Student: The target is a DUF1493 family protein from Marixanthomonas spongiae: MNMKRDTIFKKIRELIIRERWEYDFVIKESTSLQDDLKIYGDDATDFLTKFCEEFNCKPKDFKFDDYFAPEPSWTDLFRKKKKYKSFTVLDLIKAAEKGTLT

The starting binder is: MSPEEEERIRREVYRARGKVPDLIEKQLGYPPDVARVFMRQYKRFREEQGLSPEEDLRILQRLIEIIRAAN

Folding the sequences together gives this model.
Amino acid sequence: MNMKRDTIFKKIRELIIRERWEYDFVIKESTSLQDDLKIYGDDATDFLTKFCEEFNCKPKDFKFDDYFAPEPSWTDLFRKKKKYKSFTVLDLIKAAEKGTLT
Amino acid sequence: MSPEEEERIRREVYRARGKVPDLIEKQLGYPPDVARVFMRQYKRFREEQGLSPEEDLRILQRLIEIIRAAN
């Protein structure tokens, strides 16, 4: 059964608030998980696991490290800051519509 | 508990959860990573203890009081 995109967006917004908290800005399709919501490291792993469970979505060759920083460690002192690809709420919507997280 | 009361308490929880990391950063002056780690540790504690929304809110409100009373 294919849910309407507006319903998917509403459910994703609800999941974000439930797993995290109510943010002081409006969560939009363009909202970045890492840059805006501060979801990275183990928080990103936990969130995406819950997302895939709730939306019956399966990871398929998902390049997690392209999007999300690891948990802070001594290597952050050693390594130059890396630029990450943006992963947004729209990307979550598309994954829910496809049933796969790529 | 009625669905309306449950939703009200949950919204209060979500708002309180948002205040704690903001206060850790802005009131206590810690870096954002410190606030994030604290909230992650609190989430782990909450899940391990099976806290009800009411218990969660009570702890969060107490944390907010303590942080606001600090210098």

Tutor: All structures and outcomes here come from computation, not experiment.

Student: In the binder's first helix, Y14 rests against target I17 and R18 and shares a backbone hydrogen bond with E22. In its second, E47 lies near the target's similarly charged E19. Does Y14→M/E47→F push predicted affinity up or down?

Tutor: Down, by a lot, with no reliable placement of the binder. Losing the aromatic ring may outweigh any relief from charge repulsion, though either mutation could be responsible.

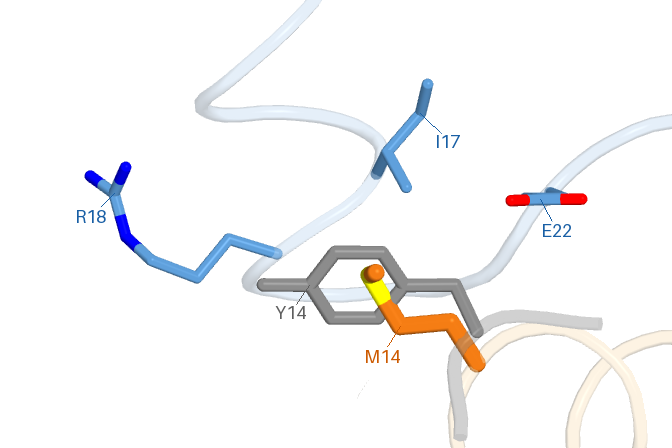
Y14→M near target I17, R18 and E22, with the old side chain gray, the new one orange and target residues blue. Dashes in these pictures mark polar contacts in a single prediction; the discussion ignores those that don't recur across predictions.

Student: On the second helix, binder D33 and R36 both hydrogen-bond to target Y40. R36 also leans on that residue and forms salt bridges with D43 and E71. If we make D33→N/R36→D, do we lose predicted affinity?

Tutor: Yes, it falls steeply, and the binding position becomes uncertain. Aspartate at 36 would face acidic neighbors, so repulsion is plausible.

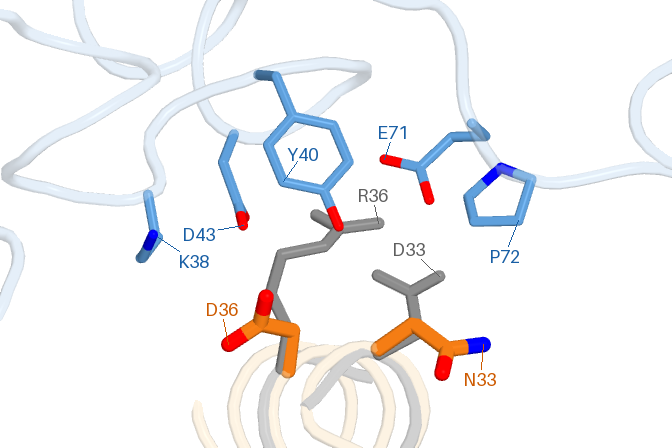
D33→N/R36→D overlaid on the earlier pose, near target Y40, D43 and E71.

Student: Binder R17, in the first helix, hydrogen-bonds to the backbone of target R18. Does R17→I/R36→L, which also replaces the arginine at target Y40, improve the modelled fit?

Tutor: No, predicted binding worsens greatly, leaving no trustworthy complex. Neither hydrocarbon side chain can supply arginine's hydrogen bonds or charge.

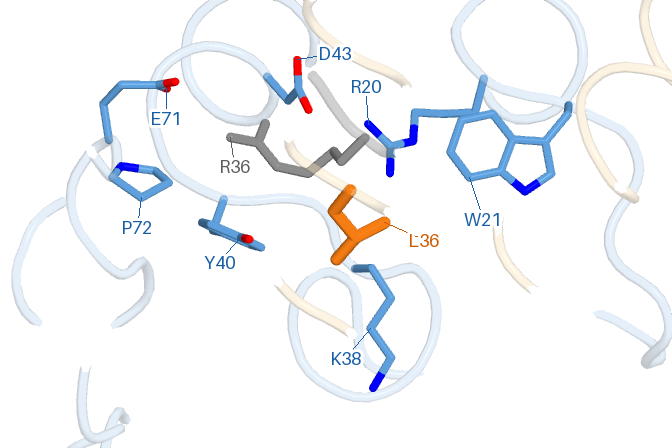
R36→L near target Y40, D43 and E71.

Student: Binder P32, in the second helix, and E54, in the third, have no lasting contact with the target. Any predicted binding penalty from P32→E/E54→A?

Tutor: None; it's a bonus, and this design becomes the current lead. E32 lies against target K38 and forms a salt bridge with it, while A54 stays out of contact. The new charge pair is the likelier cause, although the mutations arrive together.

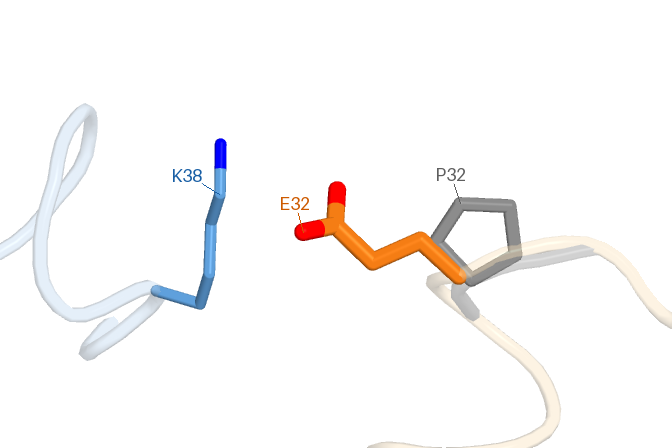
P32→E beside target K38.

Student: Along the second helix, binder M39 touches target W21, and R40 pairs with target D42, D43 and D46. What's the likely effect of M39→R/R40→D?

Tutor: Likely a large loss in binding, with no dependable docking. Aspartate would put negative charge into an acidic patch, and arginine may suit the tryptophan less well than methionine does.

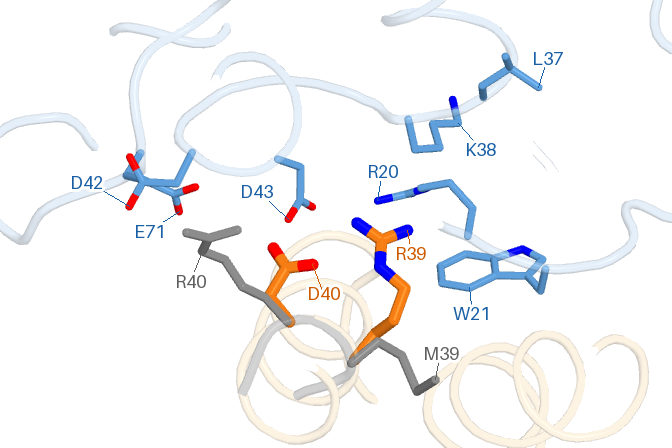
M39→R/R40→D overlaid on the earlier pose, near target W21, D42 and D43.

Student: In the current lead, first-helix R11 forms a salt bridge with target E22, and R17 touches target W21 as well as the R18 backbone. Does R11→K/R17→W make the binder less effective in the predictions?

Tutor: Yes, much less, and its placement is unresolved. Lysine preserves the charge at 11, so I suspect the rigid tryptophan more: it may not reach the backbone as arginine does.

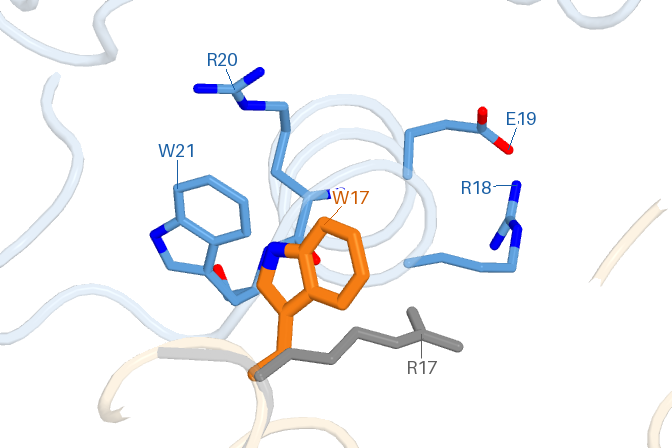
R17→W overlaid on the earlier pose, near target R18 and W21.

Student: Binder Y14 still covers target I17 and R18, and R36 engages Y40, including its backbone, plus D43 and E71. Would Y14→T/R36→E raise or lower computed affinity?

Tutor: Lower it sharply, with no convincing bound arrangement. Threonine offers far less surface than tyrosine, and glutamate reverses the charge beside the target's acids. Either could be enough.

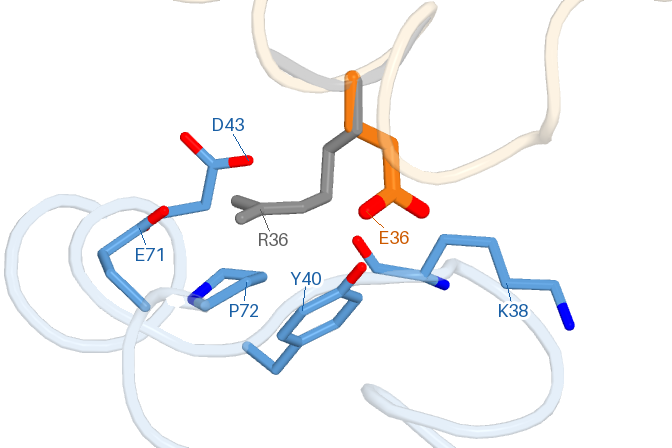
R36→E overlaid on the earlier pose, near target Y40, D43 and E71.

Student: In the binder's first helix, P21 sits against the target's W21, while Q27 makes no regular contact. Does P21→Y/Q27→H cost us predicted affinity?

Tutor: No, we gain some, and this is now the current lead. Y21 still meets the tryptophan, and H27 stays clear of the target. A larger side chain may cover the ring better, or removing proline may steady the helix; the contacts alone don't explain the gain.

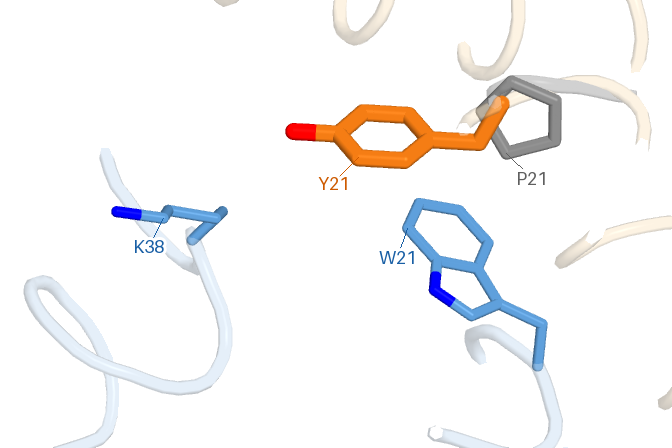
P21→Y near target W21 and K38.

Student: Binder K43, on the second helix, forms a salt bridge with target E19, and R36 links target Y40, D43 and E71. Does R36→K/K43→S improve complementarity in the model?

Tutor: No, predicted binding is far worse, and the binder shifts. K36 touches Y40 without the hydrogen bonds or salt bridges, S43 loses contact, and binder R17 releases the R18 backbone. Positive charge alone may be insufficient at 36, though the loss of K43 clouds that inference.

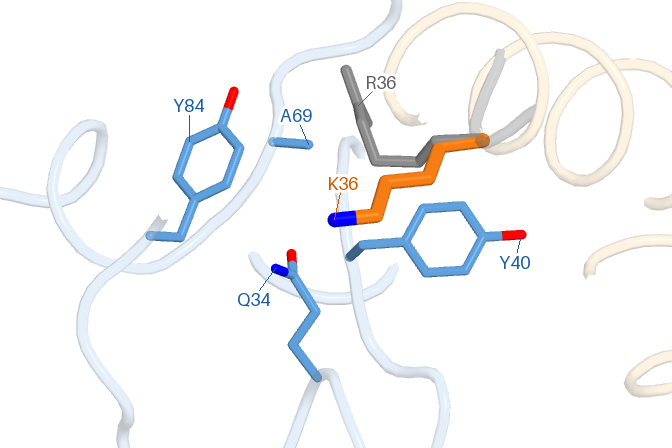
R36→K with the old binder overlaid on the new pose, near target Q34, Y40, A69 and Y84.

Student: Between them, binder R36 and R40 pair with target D42, D43, D46 and E71. Is a binding penalty expected from R36→A/R40→Q?

Tutor: Yes, a heavy one. A36 only grazes target Y40, and Q40 hydrogen-bonds to D43 but cannot form salt bridges. Binder D33 lets go of Y40, and K43 trades E19 for D46. A few new contacts elsewhere apparently cannot make up for the missing charges.

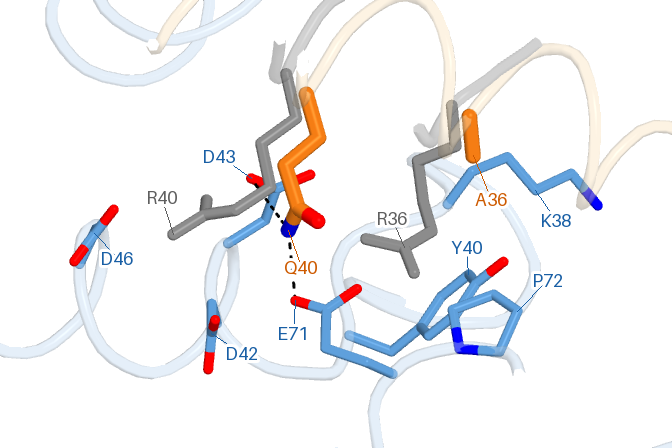
R36→A/R40→Q near target Y40, D42, D43, D46 and E71.

Student: Binder R17 holds the target's R18 backbone and W21, and K43 pairs with its E19. What is R17→D/K43→N likely to do?

Tutor: Probably weaken binding severely; no credible pose emerges. Aspartate is short and cannot donate arginine's hydrogen bond, while asparagine gives up the attraction to E19.

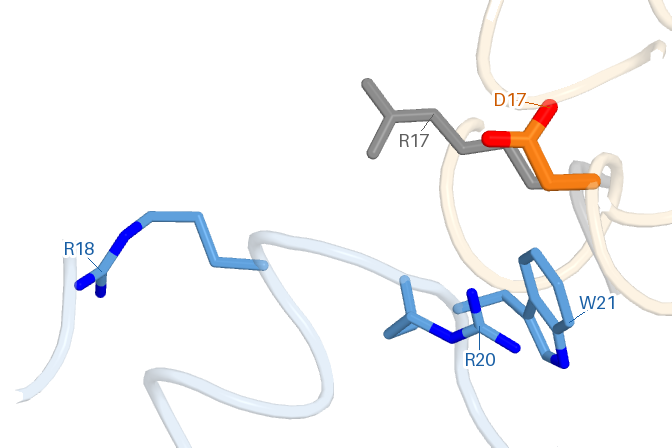
R17→D overlaid on the earlier pose, near target R18, R20 and W21.

Student: First-helix R15 lies against target E22, and binder R40 faces target D42, D43 and D46. Does R15→D/R40→H leave the binder less effective in the model?

Tutor: Yes, far less, with its position in doubt. Aspartate may repel E22, and histidine, shorter and mostly neutral, seems a poor partner for the acidic patch.

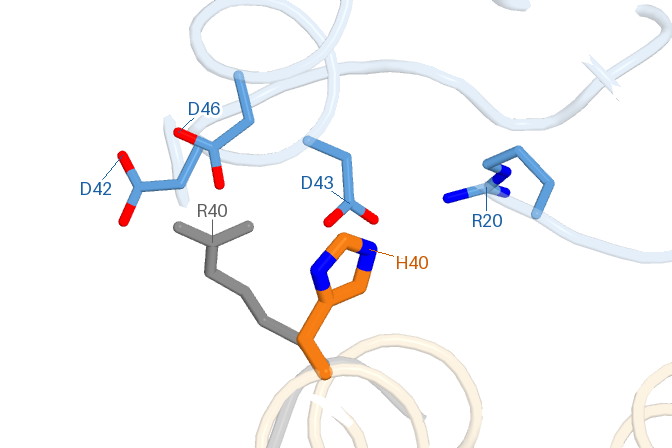
R40→H overlaid on the earlier pose, near target D42, D43 and D46.

Student: With binder R15 on target E22 and binder Y21 on target W21, which way does R15→K/Y21→M move predicted affinity?

Tutor: Up, so it takes over as the current lead. K15 and M21 keep the same partners. Binder E32 gains a hydrogen bond to Y40 and R36 now touches K38, though R40 loses D46 and D33 nears the like charge of E71. These flexible side chains may let the interface settle better, but neither mutation can be credited alone.

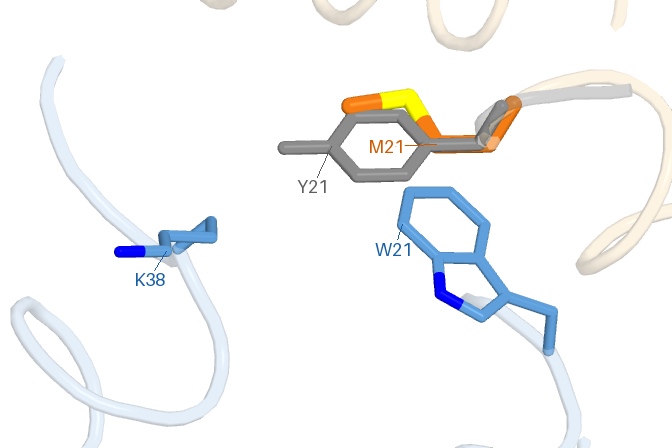
Y21→M near target W21 and K38.

Student: Binder R36 now contacts target K38, Y40, D43 and E71, and M39 rests on target W21. Would we lose computed affinity with R36→L/M39→Y?

Tutor: Yes, a great deal, and the binder moves. Y39 touches R20 and W21 and hydrogen-bonds to the E19 backbone. L36 still meets K38 and Y40 but makes no polar interactions, and binder E32 loses its bond to Y40. Packing seemingly cannot replace the arginine's network, though the bulkier tyrosine may also contribute.

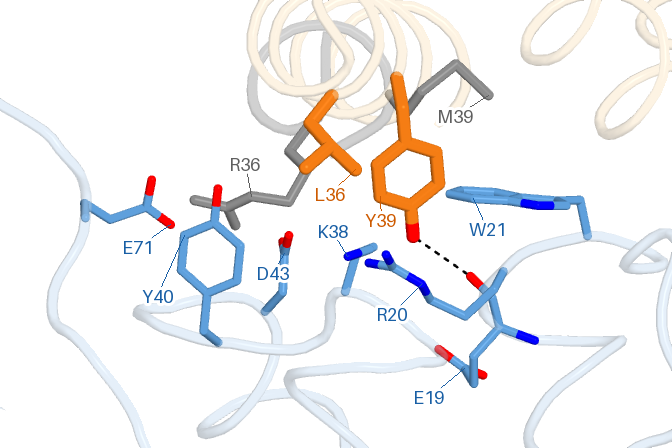
R36→L/M39→Y near target E19, R20, W21, K38 and Y40.

Student: Binder D33 hydrogen-bonds to target Y40 and touches P72, close to the acidic E71. Does D33→I/R36→Y, again replacing the neighboring arginine, give a better modelled fit?

Tutor: No, predicted binding drops markedly. I33 loses contact. Y36 nestles against Y40, D43 and P72 and hydrogen-bonds to D43, but the salt bridges from this position disappear, as do the hydrogen bonds to Y40. Those losses probably outweigh the removal of repulsion.

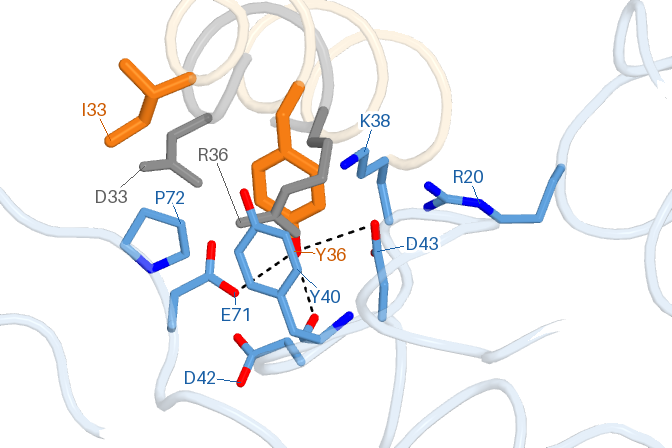
D33→I/R36→Y near target Y40, D43, E71 and P72.

Student: Binder E32 pairs with target K38 and hydrogen-bonds to Y40, while R40 pairs with target D42, D43 and E71. Any computed penalty from E32→D/R40→K?

Tutor: Yes, a large one, despite the unchanged charges. D32 keeps K38 but loses Y40, and K40 keeps D42 and E71 but loses D43. Binder R36 also slips off K38 and the Y40 backbone. Glutamate's reach and arginine's broad, branched tip may both matter.

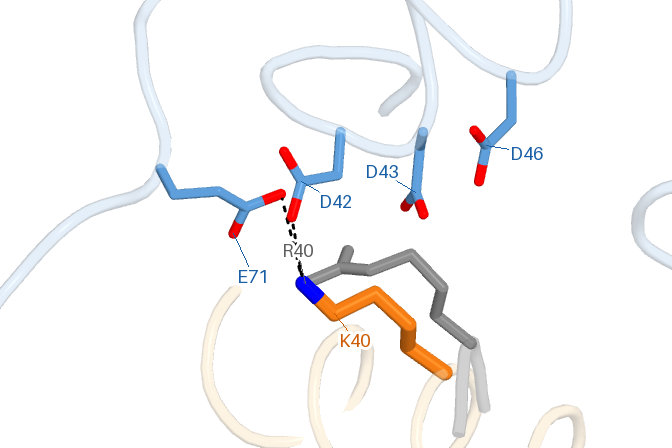
R40→K near target D42, D43, D46 and E71.

Student: Which design is best overall?

Tutor: The one carrying R15→K/P21→M/Q27→H/P32→E/E54→A. It is predicted to bind far better than the start, with a confidently modelled interface: MSPEEEERIRREVYKARGKVMDLIEKHLGYPEDVARVFMRQYKRFREEQGLSPAEDLRILQRLIEIIRAAN

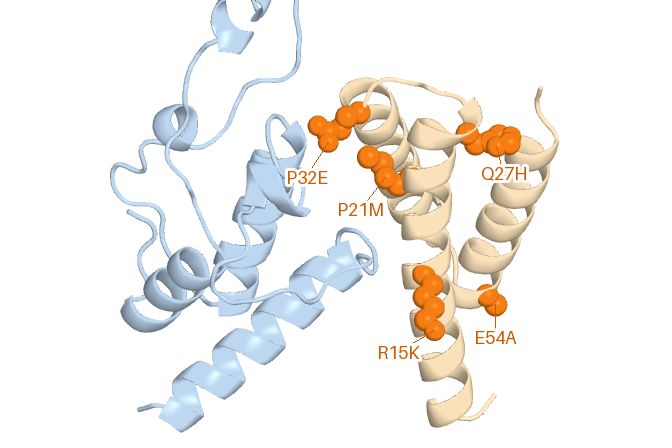
The final complex, with the target pale blue, the binder pale orange and side chains that differ from the start as orange spheres.

Student: What does this target want from a binder?

Tutor: The predictions favor arginines at binder positions 36 and 40, facing target D42, D43 and E71, with R36 also hydrogen-bonding to Y40. Beside them, they favor a glutamate at 32 that reaches both K38 and Y40, and retain D33 on Y40. Binder K43 and R44 add salt bridges to target E19 and D46.

On the first helix, the favored design has aromatic Y14 over target I17 and R18, a positive residue at 15 beside E22, and R17 bonded to the R18 backbone. Binder M21 and M39 give target W21 flexible, nonpolar company, though tyrosine also serves at 21.

Since the mutations come in pairs, each position's share is inferred. Still, the predictions argue against putting acids opposite the target's acidic residues, trading R17, R36 or R40 for uncharged side chains, and assuming that the same charge is enough at 32, 36 or 40.